The target is a bacterial adenosylhomocysteinase, the enzyme that splits S-adenosylhomocysteine into adenosine and homocysteine. The site is a beta strand and the loop after it, flanked by largely hydrophobic helical surface on one side and a helix of mixed charged and nonpolar residues on the other.

The target sequence, which may be a single domain of the enzyme: MSTFTDCKIADISLAEWGYREIKIAETEMPGLMAVRAEYGQSKPLSGARITGCLHMTIQTAVLIQTLVELGAEIRWSSCNIFSTQDHAAAAIAADNIPVFAWKGMTEEEYDWCIRQTIEGPDGWRPNMLLDDGAI

The starting design, a 68-residue minibinder: QKFSRIIYVLIDVKPGDSIDDAFRRTIEQMIRNVGSPAFVVFVLTPRSRFRSHVRNIRLIRRAREILL

The predicted pose of the binder on its target:
Amino acid sequence: MSTFTDCKIADISLAEWGYREIKIAETEMPGLMAVRAEYGQSKPLSGARITGCLHMTIQTAVLIQTLVELGAEIRWSSCNIFSTQDHAAAAIAADNIPVFAWKGMTEEEYDWCIRQTIEGPDGWRPNMLLDDGAI
Amino acid sequence: QKFSRIIYVLIDVKPGDSIDDAFRRTIEQMIRNVGSPAFVVFVLTPRSRFRSHVRNIRLIRRAREILL
């Protein structure tokens, strides 16, 4: 029996806190909720293999969940070594979504995390890169 | 299949946007372009127009080092 190991985060025990914060953030993100309502059934991102690199925060967790709802495959890292909210990363990992992020990464760990999002198991490679554009 | 065609999506942020606004706009761009046979680089808002594209260059450069 195998468990989900295609991730690296600080502390999986934070996942329930992350889920509670995500539910709050959803009430503050009506644009993303509208996207789910409009596109959730048609799955217009089916076939997308997305490497994302953006601050791994609660708001980004809502984005990731929205992309998955639309049919995308996701591999995610943070674009900043200090910006990850570890409870957000834990919630995403608990959903069996490949995430490689924790607060206080070294520069070497940061580079390693990016590589894990580009080179996935069984020859997985992205066909779409999502980046923050200097936010 | 080779990764000769990768869609590059940059988060589109405009003055006065909430992060929700920016994320929604970005997803709508992704939906429009998911079937494209070529590289697509989104031209970002005025804030992202500054020539300092360090973060964008960083991800793209690392992807090239690994995929190509």

All structures and binding outcomes here were computed rather than measured. At the start, the binder's first strand paired with the target's Asn127, Leu129 and Asp131, and its first and third helices lay on either side. Each mutant was built from the best design so far, and its mutations were carried forward only where stated.

The binder with R24F+R55E was predicted to be a far weaker hit than the starting design. Binder Arg24 had rested against the target's Gly31 and Val35, and binder Arg55 had formed a salt bridge with target Asp132. A glutamate there might repel the aspartate, but the mutant could not be placed reliably, leaving the cause uncertain.

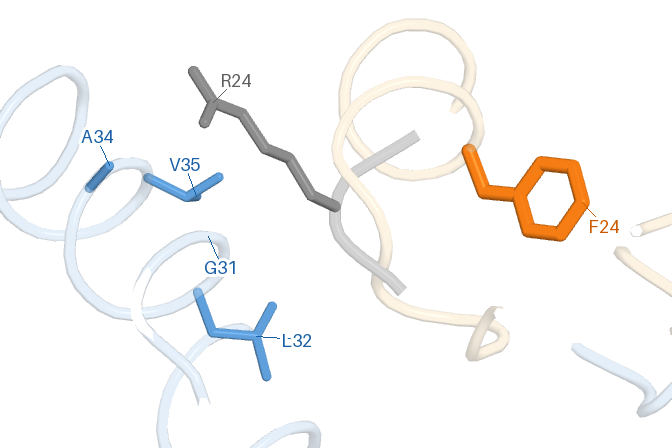
R24F laid onto the earlier pose, with the old side chain gray, the new one orange, and target Gly31, Leu32 and Val35 blue. These views use one predicted model apiece and draw its polar contacts as dashes; the text follows the consensus of the predictions, so the two can differ.

With L59Y+L67V, the binder's modelled hold stayed about the same. Its Leu59 had touched target Asp131, and tyrosine also reached the target's Cys53, Ile114 and Ile118, while neighboring binder arginines lost some packing. Valine kept position 67 against target Arg125 and Pro126.

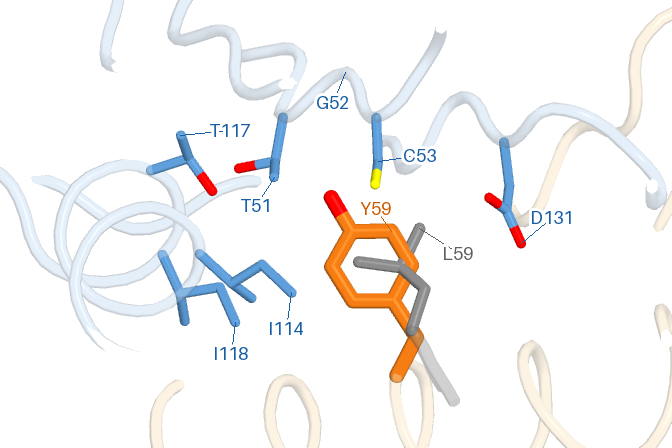
L59Y with target Cys53, Ile114, Ile118 and Asp131.

The predicted effect of R24Q+R55K on binding was negligible. Glutamine still lay against target Gly31 and Val35, while lysine gave up the salt bridge to target Asp132, suggesting that this bridge was dispensable.

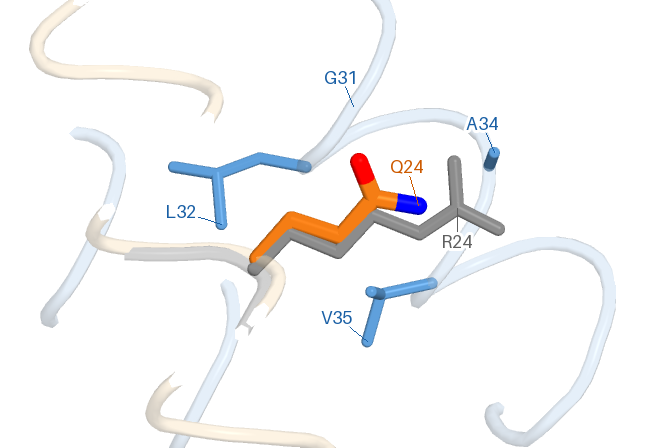
R24Q beside target Gly31 and Val35.

For D20W+I57S, the computed verdict was strongly favorable, and this became the best design so far. Binder Asp20 had hydrogen-bonded to the backbone of target Gly31 and Leu32, whereas tryptophan laid its broad ring against target Met29 and Gln59. Binder Ile57 had lacked a steady partner, but serine's hydroxyl bonded to target Asp131.

The pose also shifted. The binder's first strand lost contacts, and its second strand now paired with the target. Either mutation, or both, could have driven the gain, and both were carried forward.

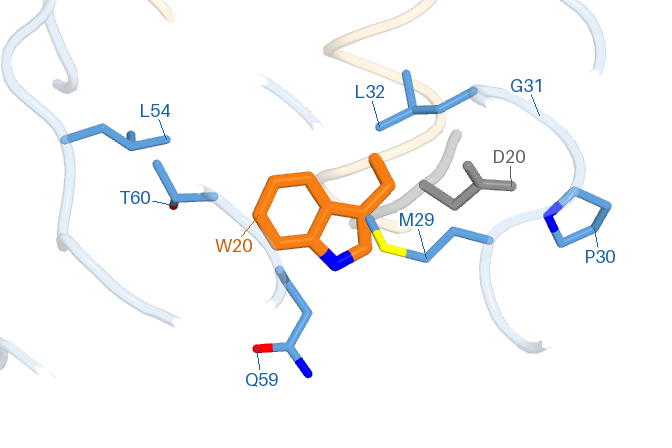
D20W with target Met29, Gly31, Leu32 and Gln59.

The binder with F23H+V34N was a comparable predicted hit to the best design so far. Histidine kept the phenylalanine's contacts with target Leu32 and Leu63 but lost target Leu54. Asparagine stayed against target Leu45 and added hydrogen bonds to the backbone on either side of it, perhaps offsetting the lost packing.

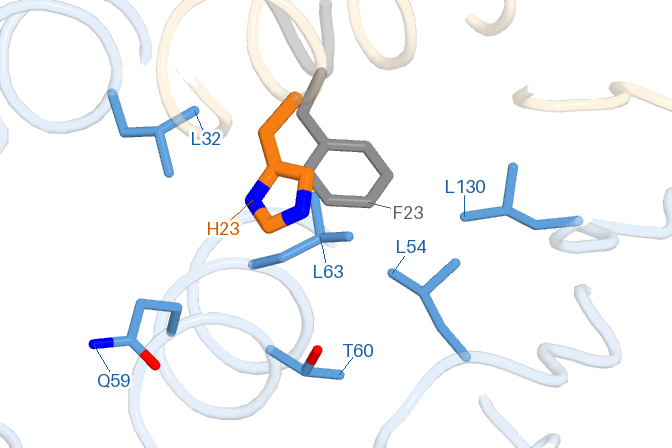
F23H among target Leu32, Leu54 and Leu63.

With V43A+L59H present, the expected grip changed little. Binder position 43 only grazed target Asp131 as either valine or alanine. Histidine at 59 kept the target's Cys53 and traded its Leu129 and Asp131 for Tyr110 and Ile114, apparently an even exchange.

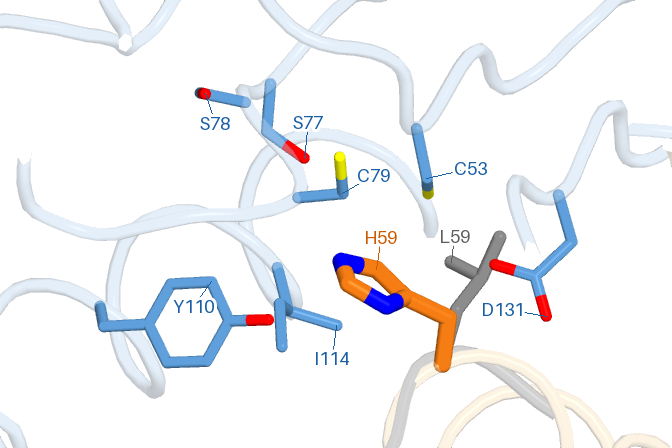
L59H with target Cys53, Tyr110, Ile114 and Asp131.

The computed effect of M30T+V43Y on binding was strongly unfavorable. Binder Met30 had reached from the first helix to the target's Ile50, Met128 and Leu130, of which threonine touched only Met128. Tyrosine gained a hydrogen bond to target Asp131. An underfilled hydrophobic pocket is a plausible cause, though the tyrosine's bulk may have contributed.

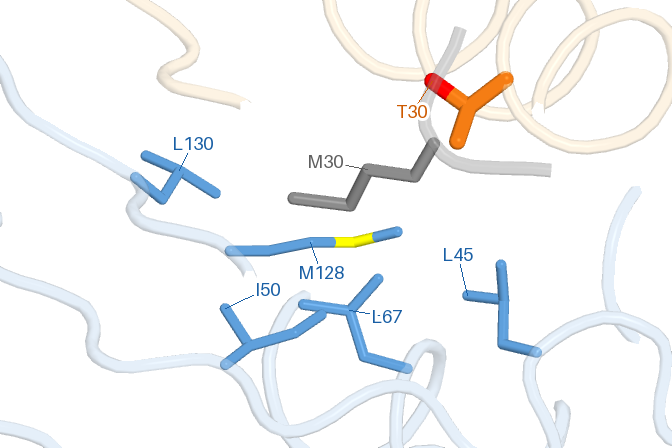
M30T facing target Ile50, Met128 and Leu130.

For F42Q+R62Y, the predicted binding verdict was neutral. Glutamine lost the ring's packing against target Met128 and Leu130 but preserved the strand's backbone hydrogen bonds. Tyrosine removed a positive charge near target Arg115 and bonded to target Glu119, so a loss and a gain may have cancelled.

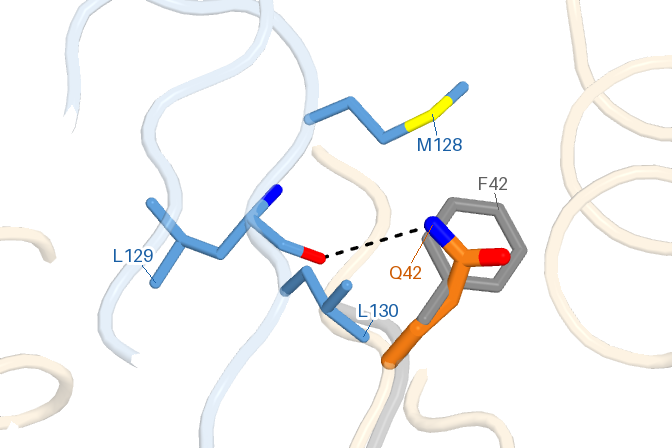
F42Q alongside target Met128, Leu129 and Leu130.

The F3V+I66Y mutant was modelled as a hit on a par with the best design so far. Valine lost the phenylalanine's contact with target Asn127. Near the binder's other end, tyrosine retained the isoleucine's partners, target Ile118 and Glu119, and added target Arg115.

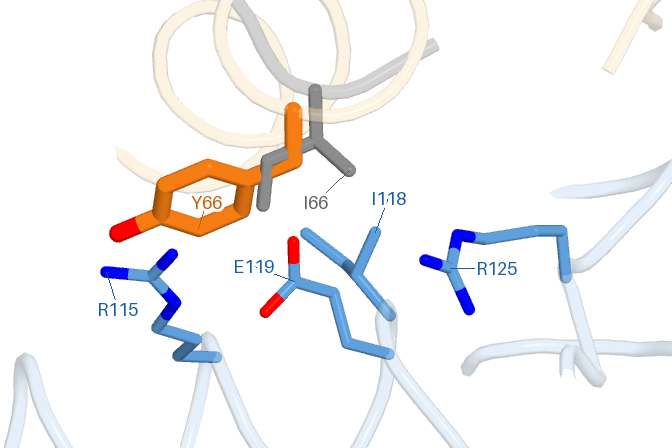
I66Y with target Arg115, Ile118 and Glu119.

Given F3V+R49I, the binder's hold was predicted to remain much the same. Position 3 again let go of target Asn127, and binder position 49 merely brushed target Gly133 and Ala134 before and after. Neither side chain seemed to bear much of the interface.

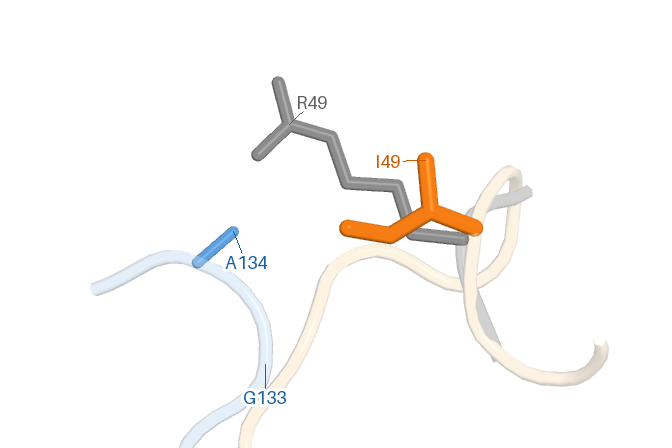
R49I near target Gly133 and Ala134.

V40N+R58K had essentially no effect on computed binding. Binder position 40 paired with target Asn127 and Leu129 through its backbone, which asparagine could also do. Lysine lost the arginine's salt bridges to target Glu107 and Asp111 but still lay along target Tyr110 and Ile114, hinting that those bridges added little.

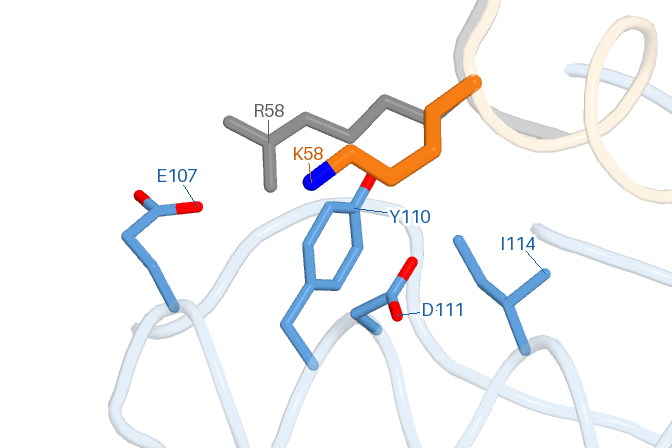
R58K with target Glu107, Tyr110, Asp111 and Ile114.

On V41D+L59W, the modelled verdict was sharply unfavorable. Binder Val41 had covered target Leu129, while aspartate found no lasting contact. Tryptophan added target Ile114 and Leu130 and a hydrogen bond to target Asp131, but the pose shifted and the binder's first helix lost some packing. A charge facing a leucine, an oversized ring, or both may have unsettled the fit.

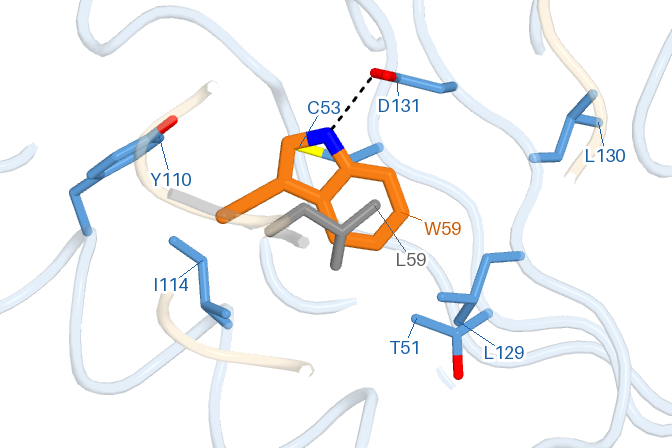
L59W among target Cys53, Ile114, Leu129, Leu130 and Asp131.

The binder with F39N+H53Q was predicted to be a much weaker hit than the best design so far. Its Phe39 had spanned the target from Pro126 to Leu129, a stretch that asparagine hardly reached. Glutamine lost the histidine's hydrogen bond to target Asp131, and binder Leu44 lost backbone bonds to target Gly133 and Ala134. Both ends of the paired strand seemed to loosen, and neither mutation could be singled out.

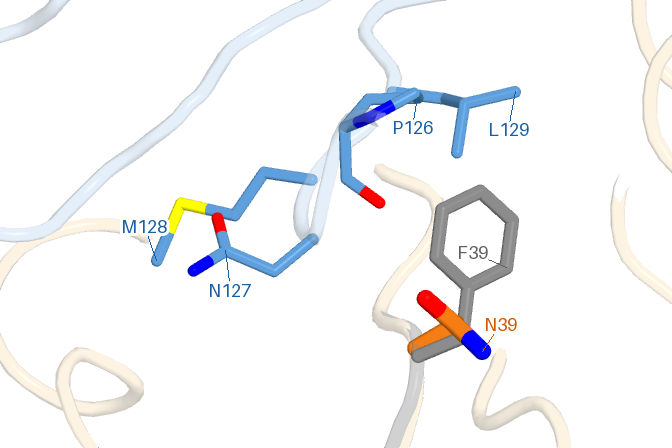
F39N beside target Pro126, Asn127, Met128 and Leu129.

With T45S+S57N, the predicted hold loosened. Serine touched target Gly133 as threonine had, and asparagine preserved position 57's hydrogen bond to target Asp131. Binder His53 lost its packing against that aspartate, but the contacts do not clearly explain the decline.

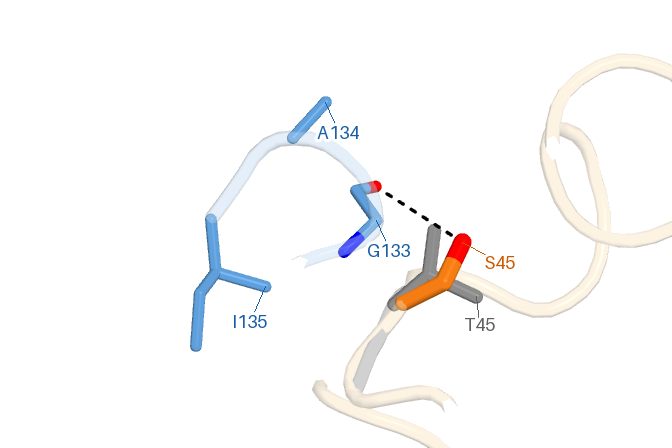
T45S with target Gly133, Ala134 and Ile135.

The expected effect of Q1R+R62V on binding was neutral. Binder Gln1 had hydrogen-bonded to the target's Arg49, and arginine put a like charge there while reaching target Gly123 and Arg125. Valine at 62 removed a like-charge pairing with target Arg115 and nestled against that helix, possibly balancing the change.

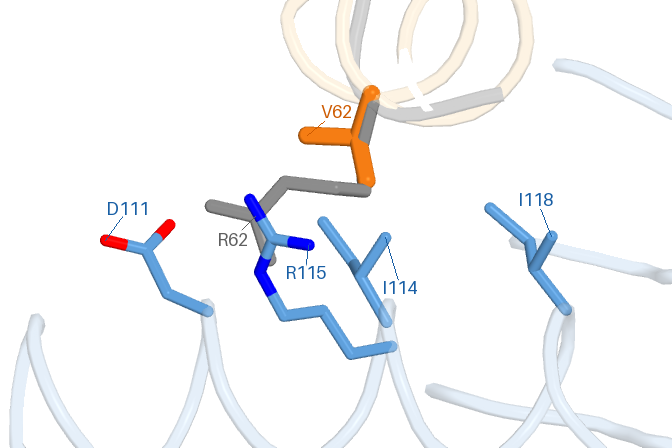
R62V with target Ile114, Arg115 and Ile118.

For A22V+F39L, the predicted binding verdict was favorable, and both mutations were carried forward into a new best design so far. Binder Ala22 had made no steady contact, and valine just grazed target Ile135. Leucine kept the target's Asn127 and Leu129 while releasing its Pro126 and Met128, and binder Phe23 gained target Gln59 and Thr60. The first helix may have seated better, though neither mutation was tested alone.

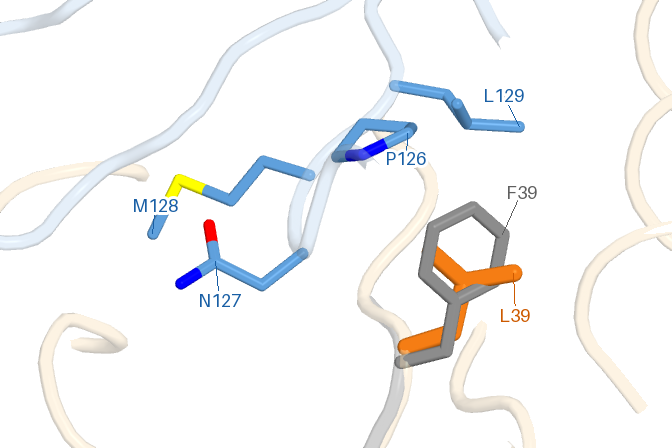
F39L alongside target Pro126, Asn127, Met128 and Leu129.

The binder with I27L+L59F was computed to be a comparable hit to that new design. Leucine at 27 kept the target's Leu63 and Leu67, exchanging its Val35 for Leu32 and Thr66. Phenylalanine at 59 added target Thr51 and Ile114. Both positions stayed hydrophobic, and the original side chains probably filled them well enough.

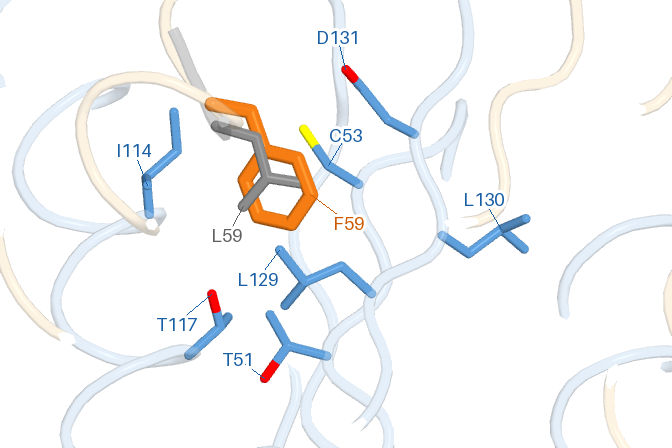
L59F among target Thr51, Cys53, Ile114 and Leu129.

With V40I+R62F in place, the modelled grip held steady. Isoleucine maintained the backbone bonds to target Asn127 and Leu129. Phenylalanine kept the arginine's contact with target Ile114, lost target Ile118 and leaned on target Asp111 and Arg115, another sign of a tolerant position.

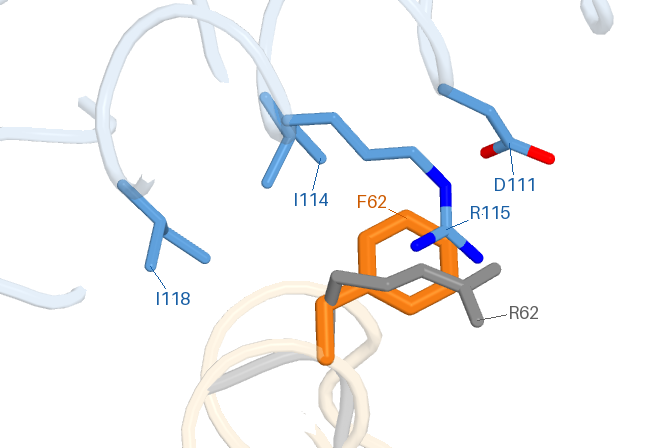
R62F with target Asp111, Ile114, Arg115 and Ile118.

F3Y+R58L made no appreciable difference to predicted binding. Tyrosine hydrogen-bonded to the backbone of target Pro126, a residue phenylalanine had simply touched. Leucine gave up the arginine's salt bridges but still covered target Tyr110, Asp111 and Ile114, while binder Arg62 took over a bridge to that aspartate.

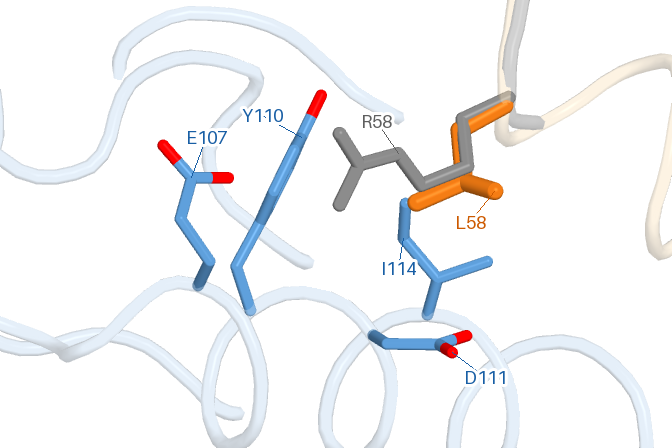
R58L with target Glu107, Tyr110, Asp111 and Ile114.

The best design overall carried D20W+A22V+F39L+I57S and ranked far above the start in predicted binding.

Its sequence: QKFSRIIYVLIDVKPGDSIWDVFRRTIEQMIRNVGSPALVVFVLTPRSRFRSHVRNSRLIRRAREILL

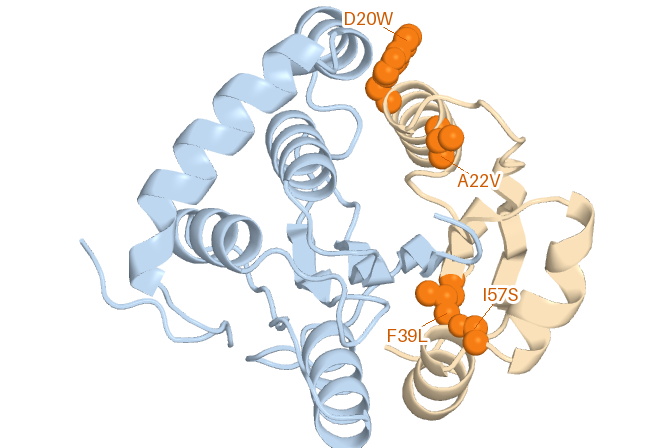
The final complex, with the target pale blue, the binder pale orange, and side chains that differ from the start as orange spheres.

The predictions favored a binder whose second strand paired with the target from Asn127 to Ala134, with a helix on each flank. The largest gain came jointly from a bulky Trp20 near target Met29 and a small, polar Ser57 bonded to target Asp131. The hydrophobic pair Val22 and Leu39 added a further gain.

They also favored keeping the binder's long Met30 in its hydrophobic pocket, nonpolar side chains at 39 and 41 over target Leu129, and binder His53 against target Asp131, although each inference rests on paired mutations. Binder positions 40 and 42 seemed to work mainly through their backbones. Positions 3, 58 and 62 accepted varied chemistry, and 59 accommodated leucine, histidine, phenylalanine or, in the starting pose, tyrosine.

The combinations to avoid, by these predictions, put a short polar or charged residue at binder position 30, 39 or 41 (M30T+V43Y, F39N+H53Q and V41D+L59W), and R24F+R55E and T45S+S57N were also disfavored. Preserving hydrophobic packing around the paired strand appeared to matter more than keeping any one salt bridge.